The target is an N-acetyltransferase from Streptomyces: MNTFRTATARDIPDVAATLTEAFATDPPTQWVFPDGTAAVSRFFTHVADRVHTAGGIVELLPDRAAMIALPPHVRLPGEAADGRQAEIQRRLADRHPLTPHYYLLFYGVRTAHQGSGLGGRMLARLTSRADRDRVGTYTEASTWRGARLMLRHGFHATRPLRLPDGPSMFPLWRDPIHDHSD

The starting binder is a helical miniprotein of 74 residues: ELDLFNLDDDIEKAFSELFKLYDKYKDKGDFEKFKEQAEKLFKVFFKILKDEDDRKFFKQYEEALLEEFKEDLQ

Modelled complex:
């Protein structure tokens, strides 16, 4: 059995392909990129590369699963945006907590491997780091079902948000578990 | 029940209505009217939610939205 590993630059295409597939029917993703898969693929390639370059977390199980996250105080450089990309950035920023935290940007499992527990294993890798560092974990679920899954992993709801003429998103916070962080 | 077969759709519909209420009364600055209407919506929706996790999440969401509204009036 293969294990999750840190992506190298050569792994970025695999990470992007996995997330493109996992987010193919994701309502906020479709709202931002209504013209389809090519724009989504370019977006995930770009984000994975930027996070990798910034010293963030890009992890994968090759051809199966991928995660993009930021440790506390690691920030992506600002980029000019317009239209729906600018709008979602503003709304997400308005909800973003100021308390130090790990930020889960994206994670996904390819369709053929869903239901195998890989998503939960990726999430546990991130929250275990958060527990060791004694900080929270923050994310914005893109669906109600995703938000319910996060509840089972110790997250709770924070301020809700809605995209203009678009779907809702569900910001969620998890406090670190002190008894297990040592 | 037919509503149980479409639970995710009912939940998304409920959030859509809640945000319409928020927008409507936020423009008027009327927290008490928003709270009154939002609580009516949550009571109706809460009666059809059977899953304890759904009820817990919806209650947390209601509380967060009411607090957000109050803070925006400050």
């Amino acid at each position: 059995m293969n294990t999750f590993r840190t992506a190298t630059a050569r792994d970025i295409p695999d990470v992007a392909a996995t997330l493109t597939e996992a987010f193919a029917t994701d309502p906020p993703t479709q709202w931002v990129f209504p013209d389809g898969t090519a724009a989504v693929s370019r977006f995930f390639t770009h984000v994975a590369d930027r996070v990798h370059t910034a010293g963030g977390i890009v992890e994968l199980l090759p051809d199966r699963a991928a995660m993009i996250a930021l440790p506390p105080h690691v920030r992506l450089p600002g980029e000019a945006a317009d239209g729906r990309q600018a709008e979602i950035q503003r709304r997400l920023a308005d909800r973003h907590p100021l308390t130090p935290h790990y930020y889960l940007l994206f994670y996904g499992v390819r369709t053929a491997h869903q239901g195998s527990g890989l998503g939960g294993r990726m999430l546990a890798r991130l929250t275990s780091r958060a527990d060791r560092d004694r900080v929270g974990t923050y994310t914005e679920a893109s669906t109600w079902r995703g938000a319910r899954l996060m509840l089972r992993h110790g997250f709770h709801a924070t301020r809700p948000l809605r995209l203009p003429d678009g779907p809702s998103m569900f910001p969620l916070w998890r406090d670190p578990i002190h008894d297990h962080s040592d | 029940e037919l509503d149980l077969f479409n639970l995710d759709d009912d939940i998304e519909k409920a959030f859509s209505e809640l945000f319409k209420l928020y927008d409507k009364y936020k423009d008027k600055g009327d927290f008490e009217k928003f709270k009154e209407q939002a609580e009516k919506l949550f009571k109706v929706f809460f009666k059809i939610l059977k899953d304890e996790d759904d009820r817990k999440f919806f209650k947390q969401y209601e509380e967060a939205l009411l607090e957000e509204f109050k803070e925006d009036l400050q």

The site includes the target's helical residues Trp144, Arg145, Arg148 and Leu151, a loop carrying Ala157 to Pro160, and strand residues such as Arg162, Ser168 and Phe170. The binder meets it mainly with its first and third helices. Below, residues numbered 95 or higher are the target's, and all others are the binder's.

All structures here are computer models, and every effect on binding is predicted from them, not measured. Each variant is made from the best design so far, called the template, and compared with it.

## Variant 1

What does Ile11→Gln/Phe19→Arg do to the starting design? It is expected to hurt, so the template stays. Both positions lie in the first helix, where Ile11 rests against the target's Trp144 and Phe19 against Pro160, Arg162 and Ser168. The variant cannot be placed reliably, leaving its contacts unknown. Putting a polar amide beside tryptophan or a positive charge beside arginine could each be responsible.

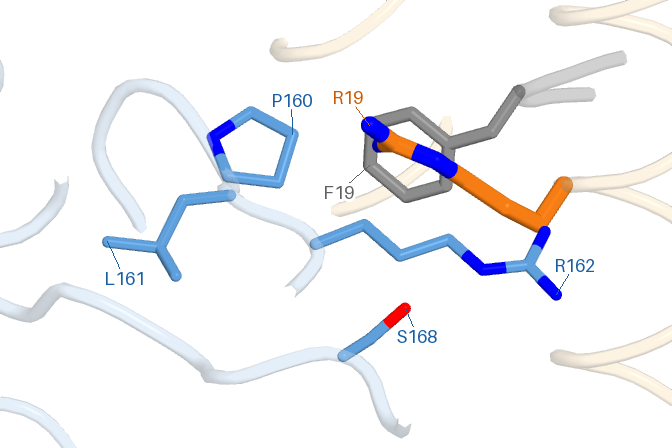
Phe19→Arg near the target's Pro160, Leu161, Arg162 and Ser168, with the old side chain gray, the new one orange and target residues blue. Only one of the repeated predictions is pictured each time, with dashes for its possible hydrogen bonds; the description keeps to bonds found in a majority of the models.

## Variant 2

How does Asp51→Glu/Tyr61→Met fare? It comes out behind in the prediction and is dropped. In the template, Asp51 reaches from a loop to form a salt bridge with the target's Arg148, while Tyr61, in the third helix, packs against Pro160 and Phe170. No dependable model of the new complex emerges. Glutamate keeps the charge but methionine gives up a flat ring, which makes position 61 the likelier, though unproven, cause.

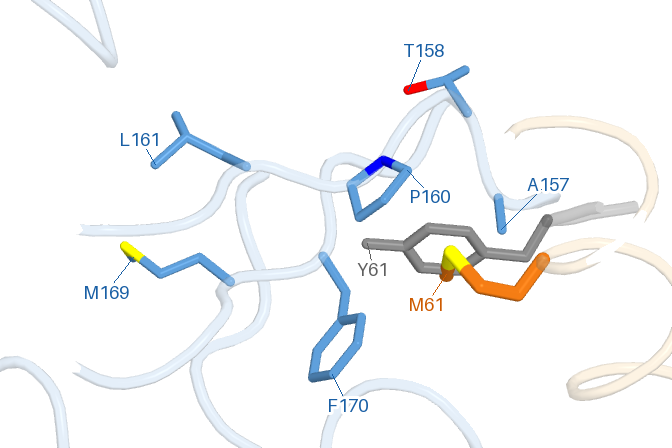
Tyr61→Met, with target residues including Ala157, Pro160 and Phe170.

## Variant 3

What follows from Asp53→Asn/Gln60→Met, both in the third helix? Predicted binding is about level, and the template stands. Asn53 loses the aspartate's salt bridge to the target's Arg152. Met60 trades a hydrogen bond to the backbone of Ala157 for packing against Ala157 and Thr158.

Other contacts shift too: Asp8 gains a salt bridge to Arg148 as Asp51 loses one, and Tyr22 meets Arg162 while Phe19 and Leu65 leave Pro160. The gains and losses may simply balance.

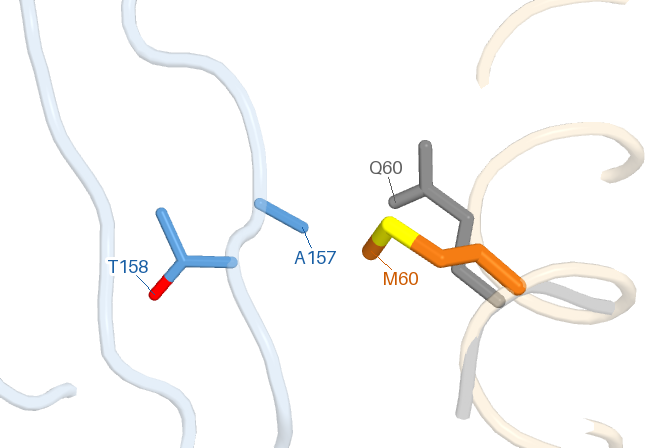
Gln60→Met beside the target's Ala157 and Thr158, with the old binder superimposed on the new pose.

## Variant 4

Where does Phe19→Met/Asp54→Trp land? Behind the template in the prediction, so neither swap is kept. Asp54, in the third helix, lies against the target's Trp144 and pairs with Arg148. Tryptophan removes that charge and adds considerable bulk, while methionine removes the ring that lay on Pro160 and Arg162. Crowding at 54 is plausible, but the variant's placement is too uncertain to show it.

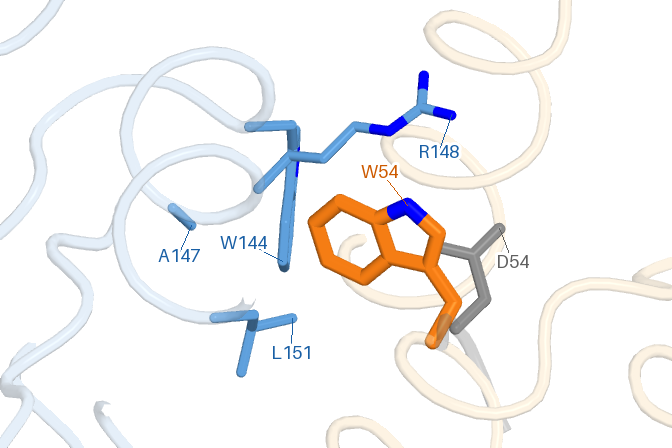
Asp54→Trp among the target's Trp144, Ala147, Arg148 and Leu151.

## Variant 5

What is the effect of Ile11→Val/Glu68→Asp? The prediction hardly moves, and the template is retained. Each swap shortens a side chain by one carbon. Val11 still touches the target's Trp144. In the third helix, Glu68 forms salt bridges to both Arg95 and Arg159 and packs against the latter, whereas Asp68 keeps only the bridge to Arg159. Preserving each residue's chemical character appears to be enough here.

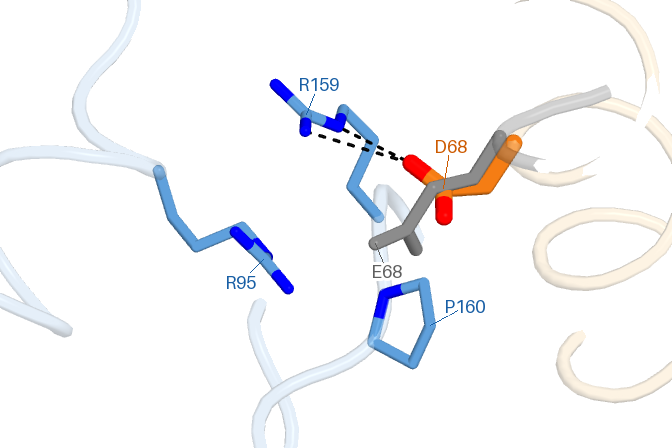
Glu68→Asp with the target's Arg95, Arg159 and Pro160.

## Variant 6

How does Phe19→Asn/Phe42→Lys compare? It comes out roughly even in the prediction and is not adopted. Position 42, in the second helix, has no lasting contact with the target in either form. Asn19 loses the packing on Pro160, but stays against Arg162 and hydrogen-bonds to Ser168, while Tyr22 also comes to lie on Arg162. These new contacts may compensate for the missing ring, so position 19 need not be hydrophobic.

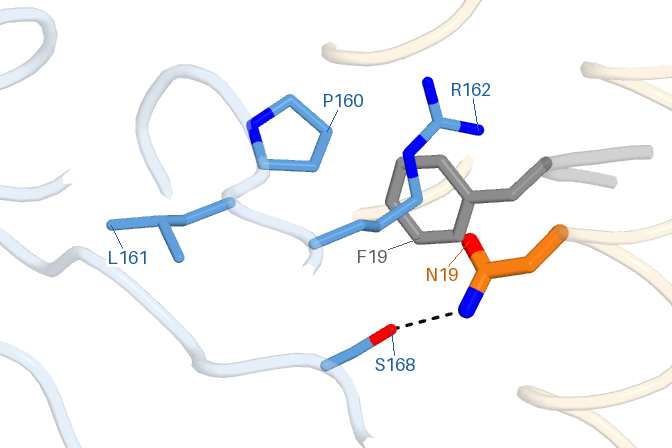
Phe19→Asn near the target's Pro160, Leu161, Arg162 and Ser168.

## Variant 7

What happens with Asp8→Glu/Asp54→Tyr? It is expected neither to help nor to hurt, leaving the template in place. In the first helix, Glu8 fails to hold the aspartate's salt bridge to the target's Arg145. Tyr54 gives up the bridge to Arg148 but still packs against it and Trp144, perhaps making up the loss with its broad ring. Neither bridge seems indispensable, and size alone is an incomplete explanation for the earlier result with Trp54.

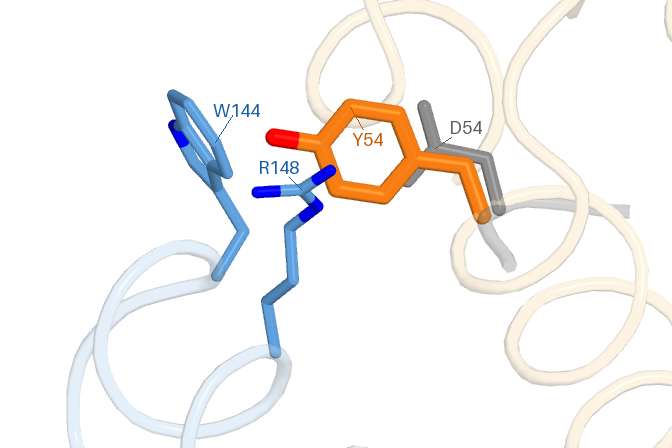
Asp54→Tyr beside the target's Trp144 and Arg148.

## Variant 8

What comes of Asp10→Lys/Phe46→Leu? The pair is expected to help, and it becomes the template. Neither position 10, in the first helix, nor 46, in the second, steadily touches the target before or after.

The differences appear elsewhere. Leu7 now meets the target's Trp144, Ile11 reaches Phe170 and Glu12 lies against Pro167, while Asp54 stops packing on Trp144. The swaps may change how the helices settle together, bringing the first into better contact, but neither can be credited alone.

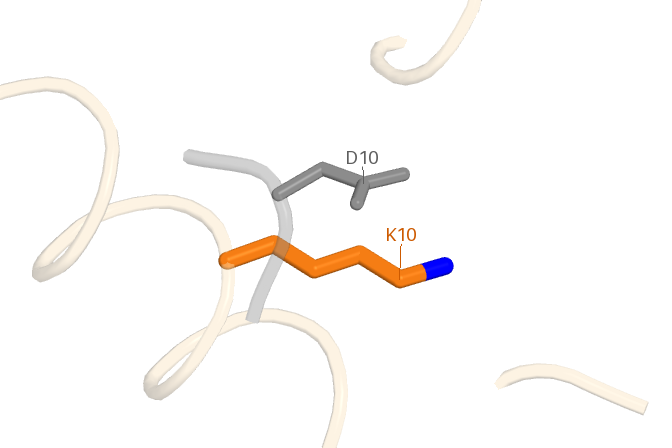
Asp10→Lys, with no target residue near enough to be drawn.

## Variant 9

How does the template respond to Asp8→Asn/Phe57→Ser? It falls far behind in the prediction, and the variant is discarded. Asp8 hydrogen-bonds to the backbone of the target's Trp144 and pairs with Arg145. Phe57, in the third helix, packs against Trp144 and Leu151.

The variant has no trustworthy pose. Since losing the Arg145 bridge was tolerated in variant 7, suspicion falls mainly on Ser57, which is too small and polar to cover that hydrophobic surface.

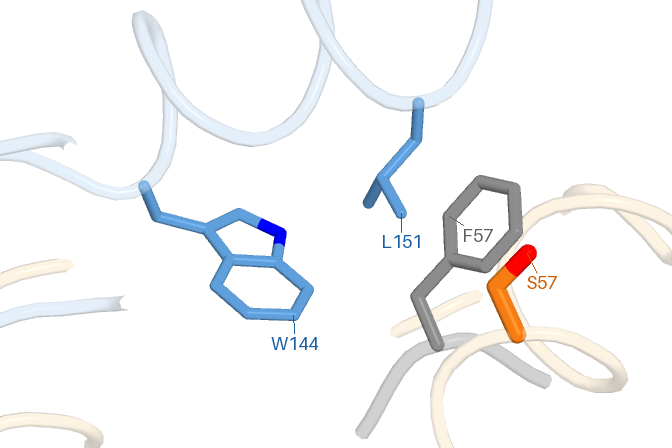
Phe57→Ser near the target's Trp144 and Leu151, with the variant superimposed on the earlier design's pose.

## Variant 10

What about Ile11→Tyr/Phe19→Leu? This is expected to hurt, so the template carries on. Ile11 sits against the target's Trp144 and Phe170, and Phe19 against Pro160, Leu161 and Arg162. The modelling does not settle on a convincing complex. A rigid tyrosine may fit poorly beside the two target rings, or leucine may offer neither phenylalanine's flat face nor asparagine's hydrogen bond.

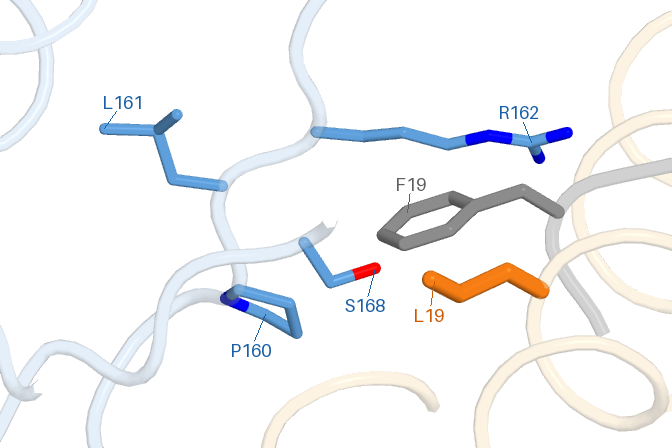
Phe19→Leu with the target's Pro160, Leu161, Arg162 and Ser168.

## Variant 11

Where does Glu12→Phe/Phe15→Leu, within the first helix, leave the design? Far behind in the prediction, and it is set aside. Glu12 packs against the target's Pro167 and hydrogen-bonds to the backbone of Ser168, a bond that phenylalanine's side chain cannot make. Phe15 spans Trp144, Pro160 and Phe170, which the smaller leucine may struggle to do. With no reliable placement for the variant, either loss could explain the drop.

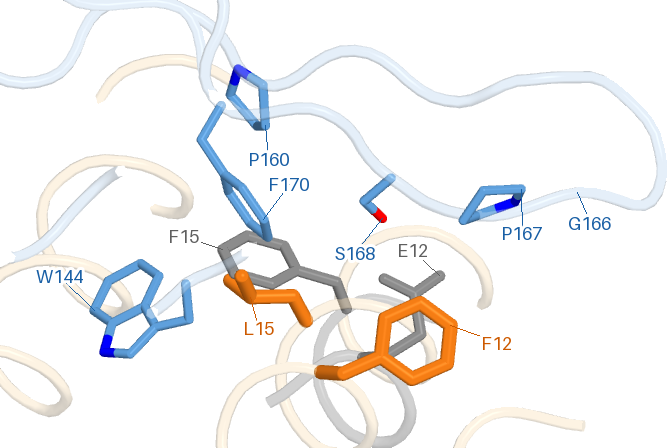
Glu12→Phe/Phe15→Leu near the target's Trp144, Pro160, Pro167, Ser168 and Phe170, with the variant superimposed on the earlier design's pose.

## Variant 12

What does Leu4→Gln/Glu12→Gln bring? It comes out ahead in the prediction and takes over as the template. Near the start of the first helix, Gln4 gives up leucine's contact with the target's Arg145. Gln12 keeps both the packing on Pro167 and the hydrogen bond to Ser168's backbone, so these contacts need no negative charge. The contacts do not explain the gain itself, or show which swap supplies it.

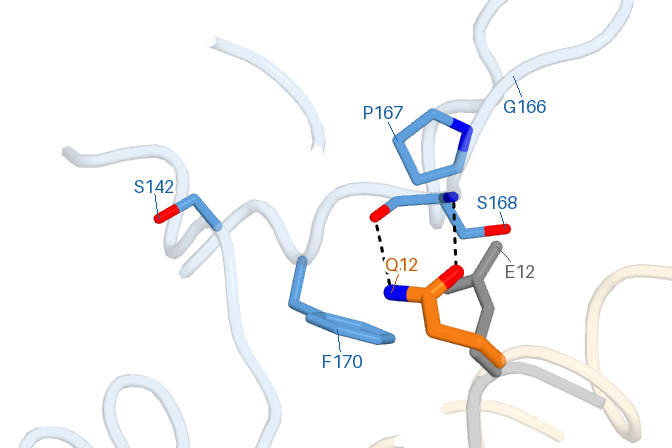
Glu12→Gln with target residues including Pro167, Ser168 and Phe170.

## Variant 13

How does Ile11→Met/Asp72→Glu turn out? It is expected to help a great deal, and both swaps are carried forward. Position 72, at the end of the third helix, stays clear of the target. Met11 keeps the contact with Trp144 but loses the one with Phe170. Along the same helix, Asp8 gains packing on Arg145, Phe15 on Trp144 and Phe19 on Leu161.

A flexible, unbranched hydrophobic side chain may let this helix seat more snugly. That would fit the results with valine, glutamine and tyrosine, although a contribution from Glu72 cannot be excluded.

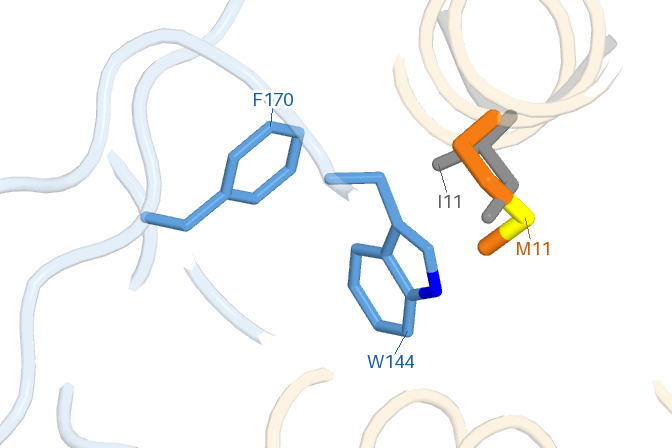
Ile11→Met beside the target's Trp144 and Phe170.

## Variant 14

What results from Phe19→Arg/Ala64→Leu? The variant comes out far behind in the prediction, and the template is unchanged. Arg19 hydrogen-bonds to the backbone of the target's Gly166, but abandons Pro160 and Leu161 and presses its positive charge against Arg162.

In the third helix, Leu64 contacts Ala157, Thr158 and Pro160, whereas alanine touched Arg159. Nearby Tyr61 loses its packing on Thr158 and its hydrogen bond to Phe170's backbone. Both charge repulsion and crowding may be at work.

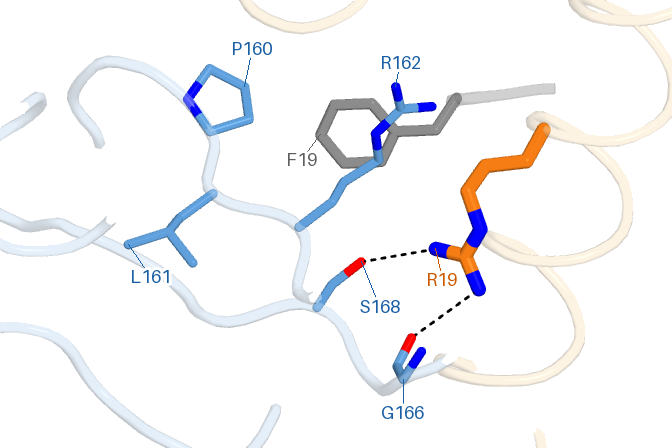
Phe19→Arg with the target's Pro160, Leu161, Arg162, Gly166 and Ser168.

## Variant 15

What is the outcome of Phe19→Arg/Glu71→Arg? It is expected to hurt badly and is not kept. Arg19 again bonds to the backbone of the target's Gly166 while lying against Arg162. In the third helix, Glu71 has no steady partner, but Arg71 meets Arg159, creating another pairing of like charges. Asp51 also loses its bridge to Arg148, and Tyr61 its contact with Trp144.

Every variant with Arg19 trails its template, which suggests repulsion from Arg162, though that swap is never made alone.

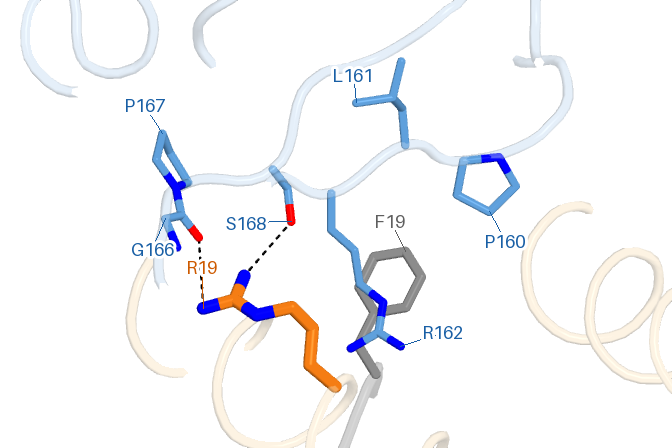
Phe19→Arg near target residues including Pro160, Arg162, Gly166 and Pro167.

## The resulting design

The best design is variant 13, carrying Leu4→Gln/Asp10→Lys/Ile11→Met/Glu12→Gln/Phe46→Leu/Asp72→Glu. It comes out far ahead of the start in the prediction, with a confidently modelled interface.

Its sequence is: ELDQFNLDDKMQKAFSELFKLYDKYKDKGDFEKFKEQAEKLFKVFLKILKDEDDRKFFKQYEEALLEEFKEELQ

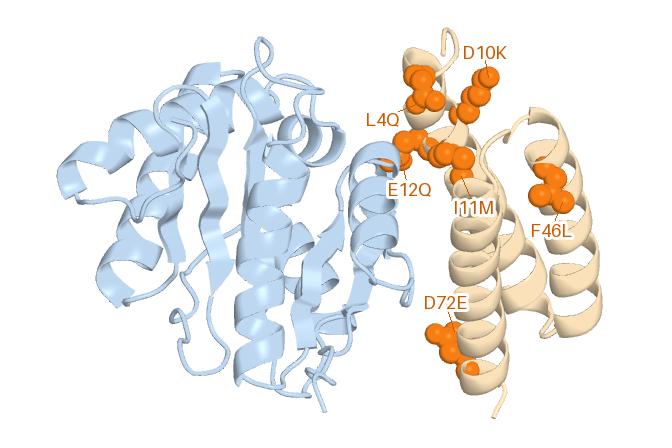
The whole final complex, with the target pale blue, the binder pale orange and side chains that differ from the start as orange spheres.

The predictions favor a binder that covers the target's Trp144, Leu151, Pro160 and Phe170 with hydrophobic side chains. Phe15, Phe57 and Tyr61 provide the rings, with Tyr61 also hydrogen-bonding to the target backbone, while Leu7 and a flexible Met11 lie on Trp144. Position 19 suits phenylalanine, though asparagine is tolerated, and position 12 suits a side chain such as glutamine that can bond to Ser168's backbone.

Around this core, the models pair Asp23 with the target's Arg162, Asp51 and Asp54 with Arg148, and Glu68 with Arg95 and Arg159, although several individual salt bridges appear expendable. With the caution that swaps always come in pairs, the predictions argue against shrinking the rings at 15, 57 and 61, placing glutamine or tyrosine at 11, enlarging Ala64, or pointing positive charges from 19 or 71 at the target's arginines.